# Fitting a nanobody to a Swt1-like HEPN domain

The surface this nanobody covers is a patch of helices and a connecting loop, where aromatic and aliphatic side chains lie among charged ones. It belongs to a Swt1-like HEPN domain-containing protein from Anaerobacillus.

Target sequence: MNEKELEYMKSAYGMLYEIEVKLDRMIVANLTKKYGYTWLLQRYETKTALHTRISYFVRYPNTLPHFTEDQIKLLYKLPNIRNKIAHAVLIDESEYKQIEKCYRLVKRQPIRKRERKSLIS

Starting nanobody: QVQLQESGGGLVQAGGSLRLSCAASGSNLRNAVMGWYRQAPGKEREFVAGIRSELYPLYADSVKGRFTISRDNAKNTVYLQMNSLKPEDTAVYYCAVAINGEIPDDNISPSEMDYWGQGTQVTVSS

Predicted starting complex, target first:
Amino acid sequence: MNEKELEYMKSAYGMLYEIEVKLDRMIVANLTKKYGYTWLLQRYETKTALHTRISYFVRYPNTLPHFTEDQIKLLYKLPNIRNKIAHAVLIDESEYKQIEKCYRLVKRQPIRKRERKSLIS
Amino acid sequence: QVQLQESGGGLVQAGGSLRLSCAASGSNLRNAVMGWYRQAPGKEREFVAGIRSELYPLYADSVKGRFTISRDNAKNTVYLQMNSLKPEDTAVYYCAVAINGEIPDDNISPSEMDYWGQGTQVTVSS
């Protein structure tokens, strides 16, 4: 792997790392607020696989910051790309752009879900 | 206001299959949790399967691998495909909806459901 390829892969991994950290922070902050810390410790490990981490946003869409179903499908493409990076397999341009798209999508989400008052339903 | 209409119940021999349907009408149900529960004579109503999105269906341990829950959002309809039926699957099967329900790890308590159907009988003979 030459120097340009190495920097490309480090950039991809950096974005992926930030995605994973932020997803964790969203899960911990919001589920702790809603259900309590003891409840969360019984159900969630921060070392869990990325696929499992993403599943929380399908399971708790009213508690966690919202992703659309299409956005969730896009996030679910990341675990395979993560495995390629972990084995030092060069990812292609399409895979890199998928990480970039997910990075922007996750980066603009707040850590804590904003509460909305149901004054009119 | 949500109305639930179940269909597809009946009598079937052990090892057979049935497909239950539950059509929901009324409120916007795009993000609602829909589920199936069952109640055998003398027993409490128990969770069978739940779904909001096909990306994370949830099943009771007793039906994993045999039953499949699916959902057609265009028709607001949830399905329960029941394969390899056993006599112990005999029960009244209820469809239910939770508008703000979450999908936990193991089951969705009946107390979390906001609306219920009238139920459909499933009888599995030996």

Every structure and binding effect here, however plausible, is computed rather than measured. Numbering runs sequentially along each chain, without an antibody scheme, and residues belong to the binder unless marked as the target's.

Two binding loops make the starting interface. In CDR2, Arg52 and Ser53 supply hydrogen bonds, while Leu55 and Tyr56 lie against the target's helices. In CDR3, Asn100, Glu102 and Ile103 follow the target from Arg59 to Thr63. Each candidate adds swaps to the working design, the best one so far.

## CDR2 and CDR3 along the target's loop

Problem: Is a candidate with tyrosine in place of Arg52 and aspartate in place of Gly101 predicted to be the better binder?

Solution: No, it is predicted to be far worse. Arg52 hydrogen-bonds to the backbone of target Val58 and Arg59, which tyrosine probably cannot reproduce. The candidate has no reliable modelled placement, so its new contacts are unknown.

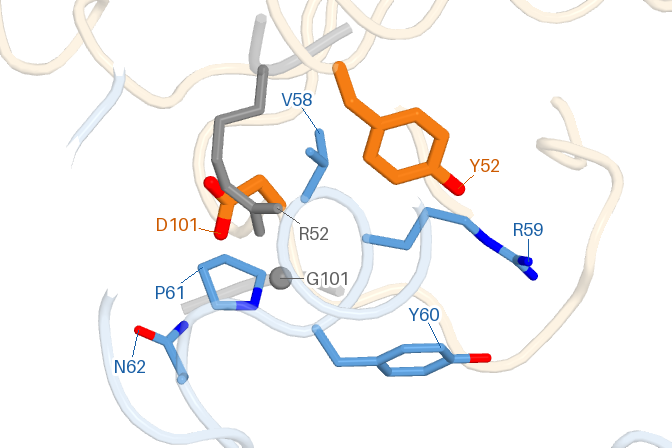
Tyr52 and Asp101 near target Val58 to Asn62, with old side chains gray, new ones orange and target residues blue. Only one of the repeated predictions is pictured each time, with dashes for its possible hydrogen bonds; only those that persist from model to model count as bonds in the text.

Problem: With glutamate in place of Tyr56 and asparagine in place of Ile103, how does binding compare with the working design?

Solution: It is predicted to be worse. Both original side chains rest against target Arg59. Smaller, more polar replacements may lose that packing, though their arrangement is uncertain.

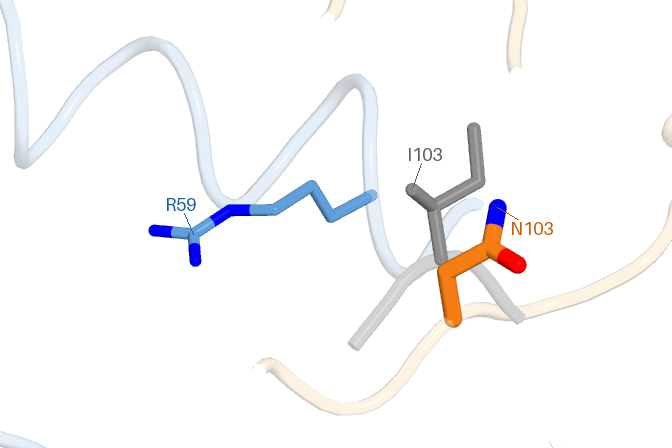
Asparagine in place of Ile103, beside target Arg59.

Problem: Suppose we put asparagine in place of Ser53, valine in place of Tyr56, phenylalanine in place of Ile103 and tryptophan in place of Pro104. What happens to binding?

Solution: It is expected to weaken greatly. The swaps put at risk Ser53's hydrogen bond to target Glu69 and the packing around target Arg59. No dependable complex emerges to separate their effects.

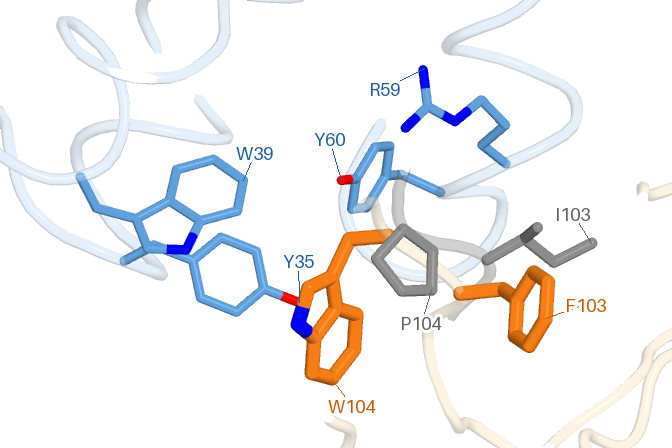
Phe103 and Trp104 with target Tyr35, Trp39, Arg59 and Tyr60.

Problem: Should we expect lysine in place of Glu102 and glutamine in place of Ile103 to leave binding intact, or change it?

Solution: The predicted change is much for the worse. Glu102 lies against target Tyr60 and hydrogen-bonds to target Thr63. Lysine reverses the charge and cannot accept a hydrogen bond, a plausible cost, although the new geometry is unresolved.

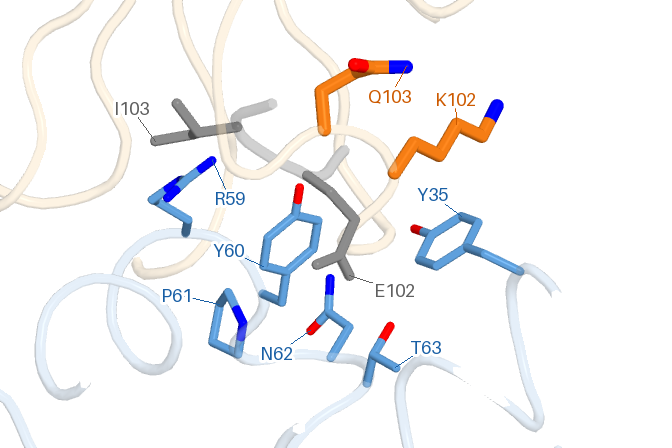
Lys102 and Gln103, overlaid on the working design's pose, near target Tyr35 and Arg59 to Thr63.

Problem: Is binding predicted to improve with isoleucine in place of Leu55, phenylalanine in place of Tyr56, aspartate in place of Glu102 and alanine in place of Pro104?

Solution: No, the prediction is far worse. Leu55 nestles among target Val58, Ile72, Lys73 and Tyr76, where altered branching might matter. Without a trustworthy placement, the cost of these mild-looking swaps remains unexplained.

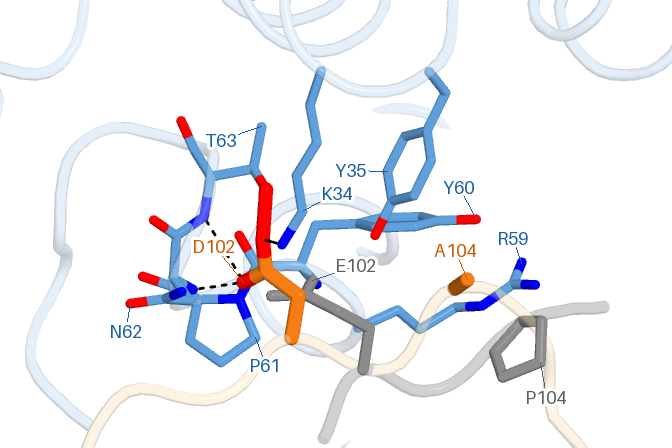
Asp102 and Ala104 near target Tyr35 and Arg59 to Thr63.

Problem: With alanine in place of Asn100 and tryptophan in place of Asp105, how does the binder compare?

Solution: Its computed binding is far worse. Asn100 bonds to target Asn62 through its backbone, and Asp105 only grazes target Arg43 and Arg59. Trading a negative charge for bulk near those arginines may hurt, but the candidate cannot be placed reliably.

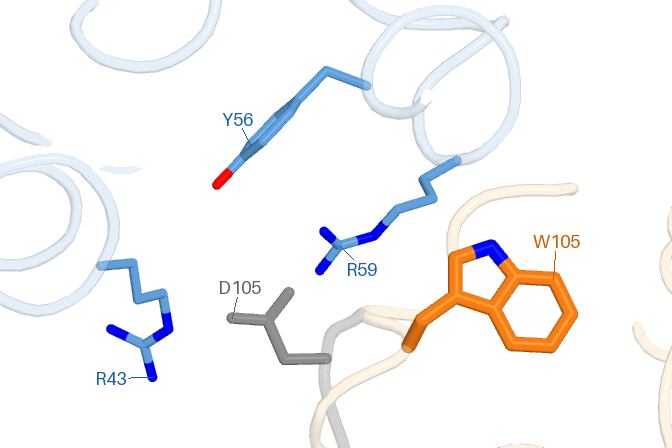
Tryptophan in place of Asp105, near target Arg43 and Arg59.

## The helical face and the CDR3 contacts

Problem: Suppose the binder has phenylalanine in place of Leu55 and aspartate in place of Glu102. What happens?

Solution: Binding is predicted to improve, and both swaps enter the working design. Phe55 leans on target Glu69 instead of leucine's partners, while Tyr56 loses contact with target Ser55. Asp102 keeps the contacts with target Tyr60 and Thr63, and also packs against target Asn62 and hydrogen-bonds to its backbone. The shorter acid may fit this loop better, though it also appears in an earlier, much poorer candidate and cannot take sole credit.

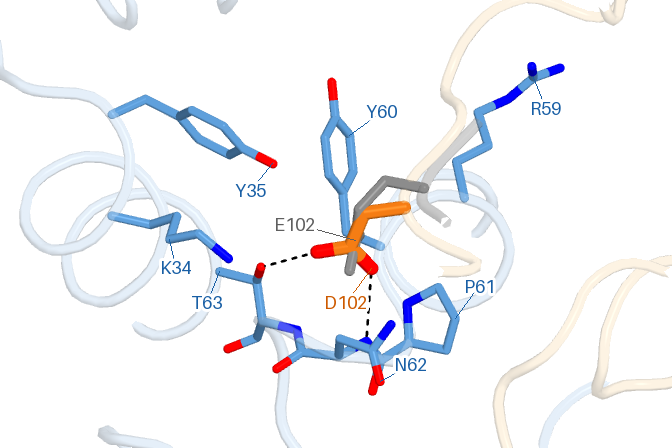
Aspartate in place of Glu102, with target Tyr60, Asn62 and Thr63.

Problem: Should we expect phenylalanine in place of Ser53 and valine in place of Pro104 to change binding?

Solution: Yes, the predicted change is much for the better, and both swaps carry forward. Ser53 has no stable partner by now, whereas Phe53 covers target Val58, Glu69 and Ile72. Val104 meets target Tyr35, giving up proline's contacts with target Arg59 and Tyr60. Elsewhere, target Glu69 gains a salt bridge from Arg30 in CDR1 and a hydrogen bond from Glu54's backbone, while Tyr56 bonds to target Arg59. Burying more nonpolar surface may help seat the whole interface.

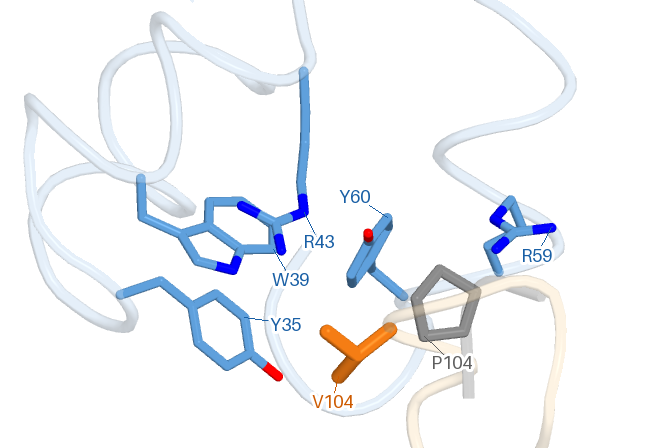
Valine in place of Pro104, near target Tyr35, Trp39, Arg59 and Tyr60.

Problem: Is a candidate with leucine in place of Tyr56 and tyrosine in place of Asn100 predicted to bind better?

Solution: No, it is predicted to be far worse. Leu56 still touches target Val58 but loses tyrosine's packing against target Ser55 and Arg59, along with its hydrogen bond. Glu54 and Phe55 also release target Glu69. Tyr100 reaches target Arg116, apparently without compensating.

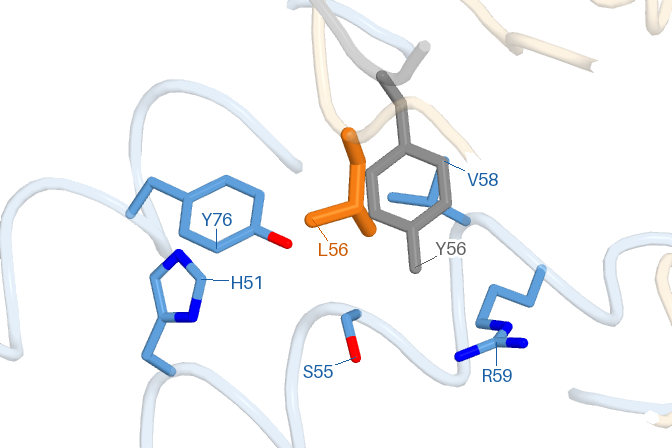
Leucine in place of Tyr56, with target Ser55, Val58 and Arg59.

Problem: How does binding compare with phenylalanine in place of both Arg30 and Arg52, threonine in place of Asp102 and glutamate in place of Val104?

Solution: It is modelled as far worse. Phenylalanine can supply neither Arg30's salt bridges to target Glu69 and Asp70 nor Arg52's hydrogen bonds. Asp102's bonds, now including target Tyr35, are also at stake, though no clear binding arrangement emerges.

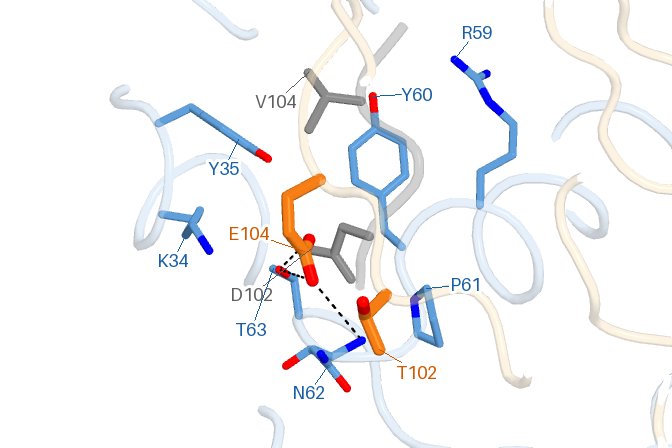
Thr102 and Glu104 near target Tyr35 and Arg59 to Thr63.

Problem: Suppose we introduce glutamine in place of both Ile103 and Asp105. What happens to binding?

Solution: It is expected to weaken sharply. Gln103 retains packing and the backbone-to-backbone bond with target Arg59, but loses another bond to it. Gln105 drops aspartate's salt bridge to target Arg43. The Arg30 and Asp106 salt bridges and Tyr56's hydrogen bond also vanish, suggesting a wider disturbance.

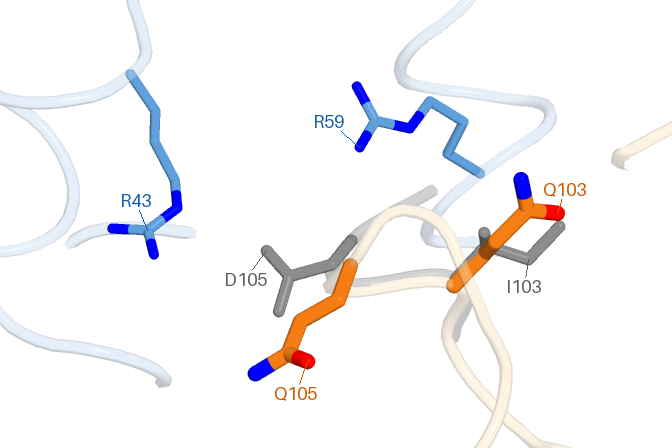
Gln103 and Gln105 with target Arg43 and Arg59.

Problem: Should valine in place of Phe55 and tyrosine in place of Asn100 leave binding intact?

Solution: No, the predicted change is for the worse. Phe55 now spans target Glu69, Ile72, Lys73 and Tyr76, while valine, probably too short, reaches only the latter pair. Arg30's bridge to target Glu69 disappears, and Tyr100, like asparagine, merely brushes target Asn62.

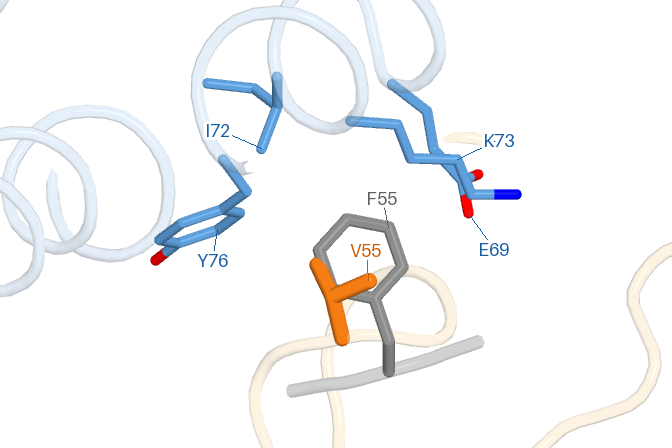
Valine in place of Phe55, facing target Glu69, Ile72, Lys73 and Tyr76.

## The rim and the contacts around target Arg59

Problem: Is the binder predicted to be better with arginine in place of Leu58 and tryptophan in place of Asp102?

Solution: No, it is predicted to be far worse. Tryptophan is unlikely to reproduce Asp102's compact hydrogen-bond network, and Arg58 could repel target Arg59, which leucine only skims. Both ideas are tentative because the complex is poorly defined.

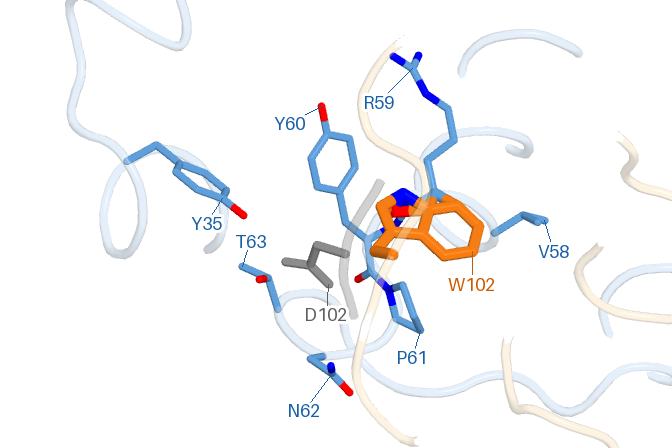
Tryptophan in place of Asp102, near target Tyr35 and Val58 to Thr63.

Problem: With isoleucine in place of Val33, arginine in place of Gly101, tyrosine in place of Asn107 and glutamate in place of Asp114, how does the binder compare?

Solution: It is predicted to bind better, and all four swaps join the working design. Arg101, like glycine, hardly touches target Arg59 and Pro61. The other positions, in CDR1 and CDR3, have no lasting target contact before or after. The contacts do not explain this gain.

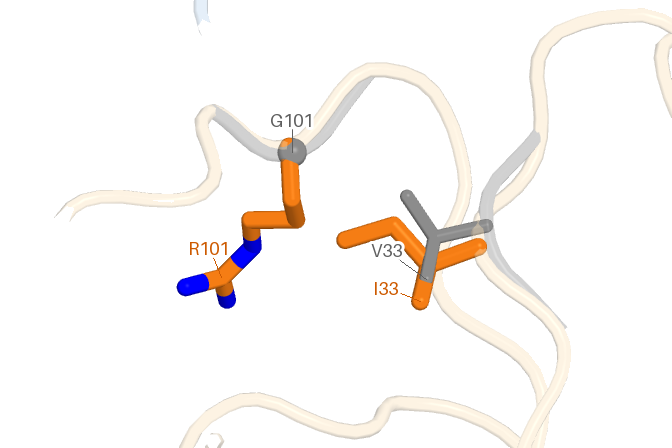
Arg101 and Ile33, with no target residue close enough to draw.

Problem: Suppose we put glutamine in place of both Arg52 and Asp102, methionine in place of Glu54 and valine in place of Ile103. What happens?

Solution: Predicted binding falls steeply. Methionine removes a like-charge pairing with target Glu69, but the other swaps alter the main residues holding the target's loop. That probably outweighs any relief, though the new contacts are uncertain.

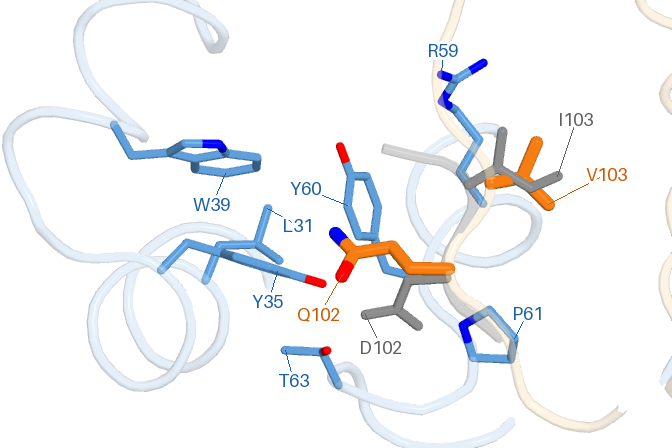
Gln102 and Val103, overlaid on the working design's pose, near target Tyr35, Arg59, Tyr60 and Thr63.

Problem: Should we expect a change from tryptophan in place of Phe53, glutamine in place of Tyr56, asparagine in place of Leu58 and tyrosine in place of Asp105?

Solution: Yes, computed binding is much worse. Trp53 keeps phenylalanine's current partners and adds target Ile72, while positions 58 and 105 stay marginal. However, target Arg59 loses its contacts with position 56 and its backbone bond to Arg52, and target Glu69 loses Glu54 and Phe55. These losses plausibly dominate.

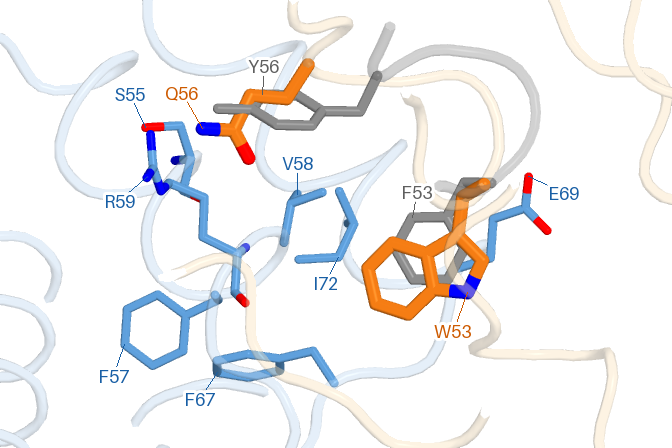
Gln56 and Trp53 with target Ser55, Val58, Arg59, Glu69 and Ile72.

Problem: Is binding predicted to improve with glutamine in place of Arg30, phenylalanine in place of Leu58, glutamate in place of Ile103 and serine in place of Asp105?

Solution: No, the prediction is far worse. Gln30 loses the bridge to target Glu69. Glu103 keeps its backbone pairing with target Arg59 but shifts its packing to target Tyr60, and Tyr56 leaves target Ser55 and Arg59. New contacts, including Asn31 against target Pro61, seem insufficient to compensate.

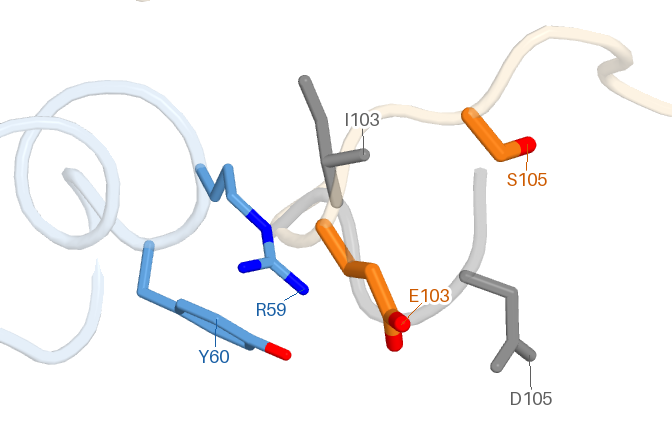
Glu103 and Ser105 beside target Arg59 and Tyr60.

## The whole interface

The best design carries Ile33, Phe53, Phe55, Arg101, Asp102, Val104, Tyr107 and Glu114. It has a confidently modelled interface and is predicted to bind far better than the starting nanobody.

Final sequence: QVQLQESGGGLVQAGGSLRLSCAASGSNLRNAIMGWYRQAPGKEREFVAGIRFEFYPLYADSVKGRFTISRDNAKNTVYLQMNSLKPEDTAVYYCAVAINRDIVDDYISPSEMEYWGQGTQVTVSS

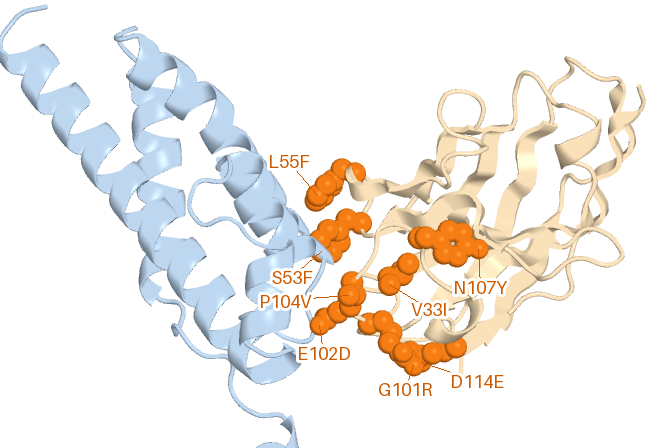
The final complex, with the target pale blue, the binder pale orange and side chains that differ from the start as orange spheres.

On the target's helices, the predictions favor aromatic side chains: Phe53 over target Val58 and Glu69, Phe55 across target Ile72, Lys73 and Tyr76, and Tyr56 packing against and bonding to target Arg59. A small hydrophobic Val104 suits target Tyr35 and Trp39.

Along the target's loop, they favor Arg52 donating hydrogen bonds to the backbone, a short acid at 102, and nonpolar Ile103 against target Arg59. Complementary charges flank these contacts, with Arg30 meeting target Glu69 and Asp106 meeting target Arg59.

The predictions disfavor candidates that replace Arg52, Tyr56 or Ile103, shrink position 55 to valine, put bulk or positive charge at 102, or remove the charge at 30 or 105. Because every candidate combines swaps, each single-position preference remains an inference.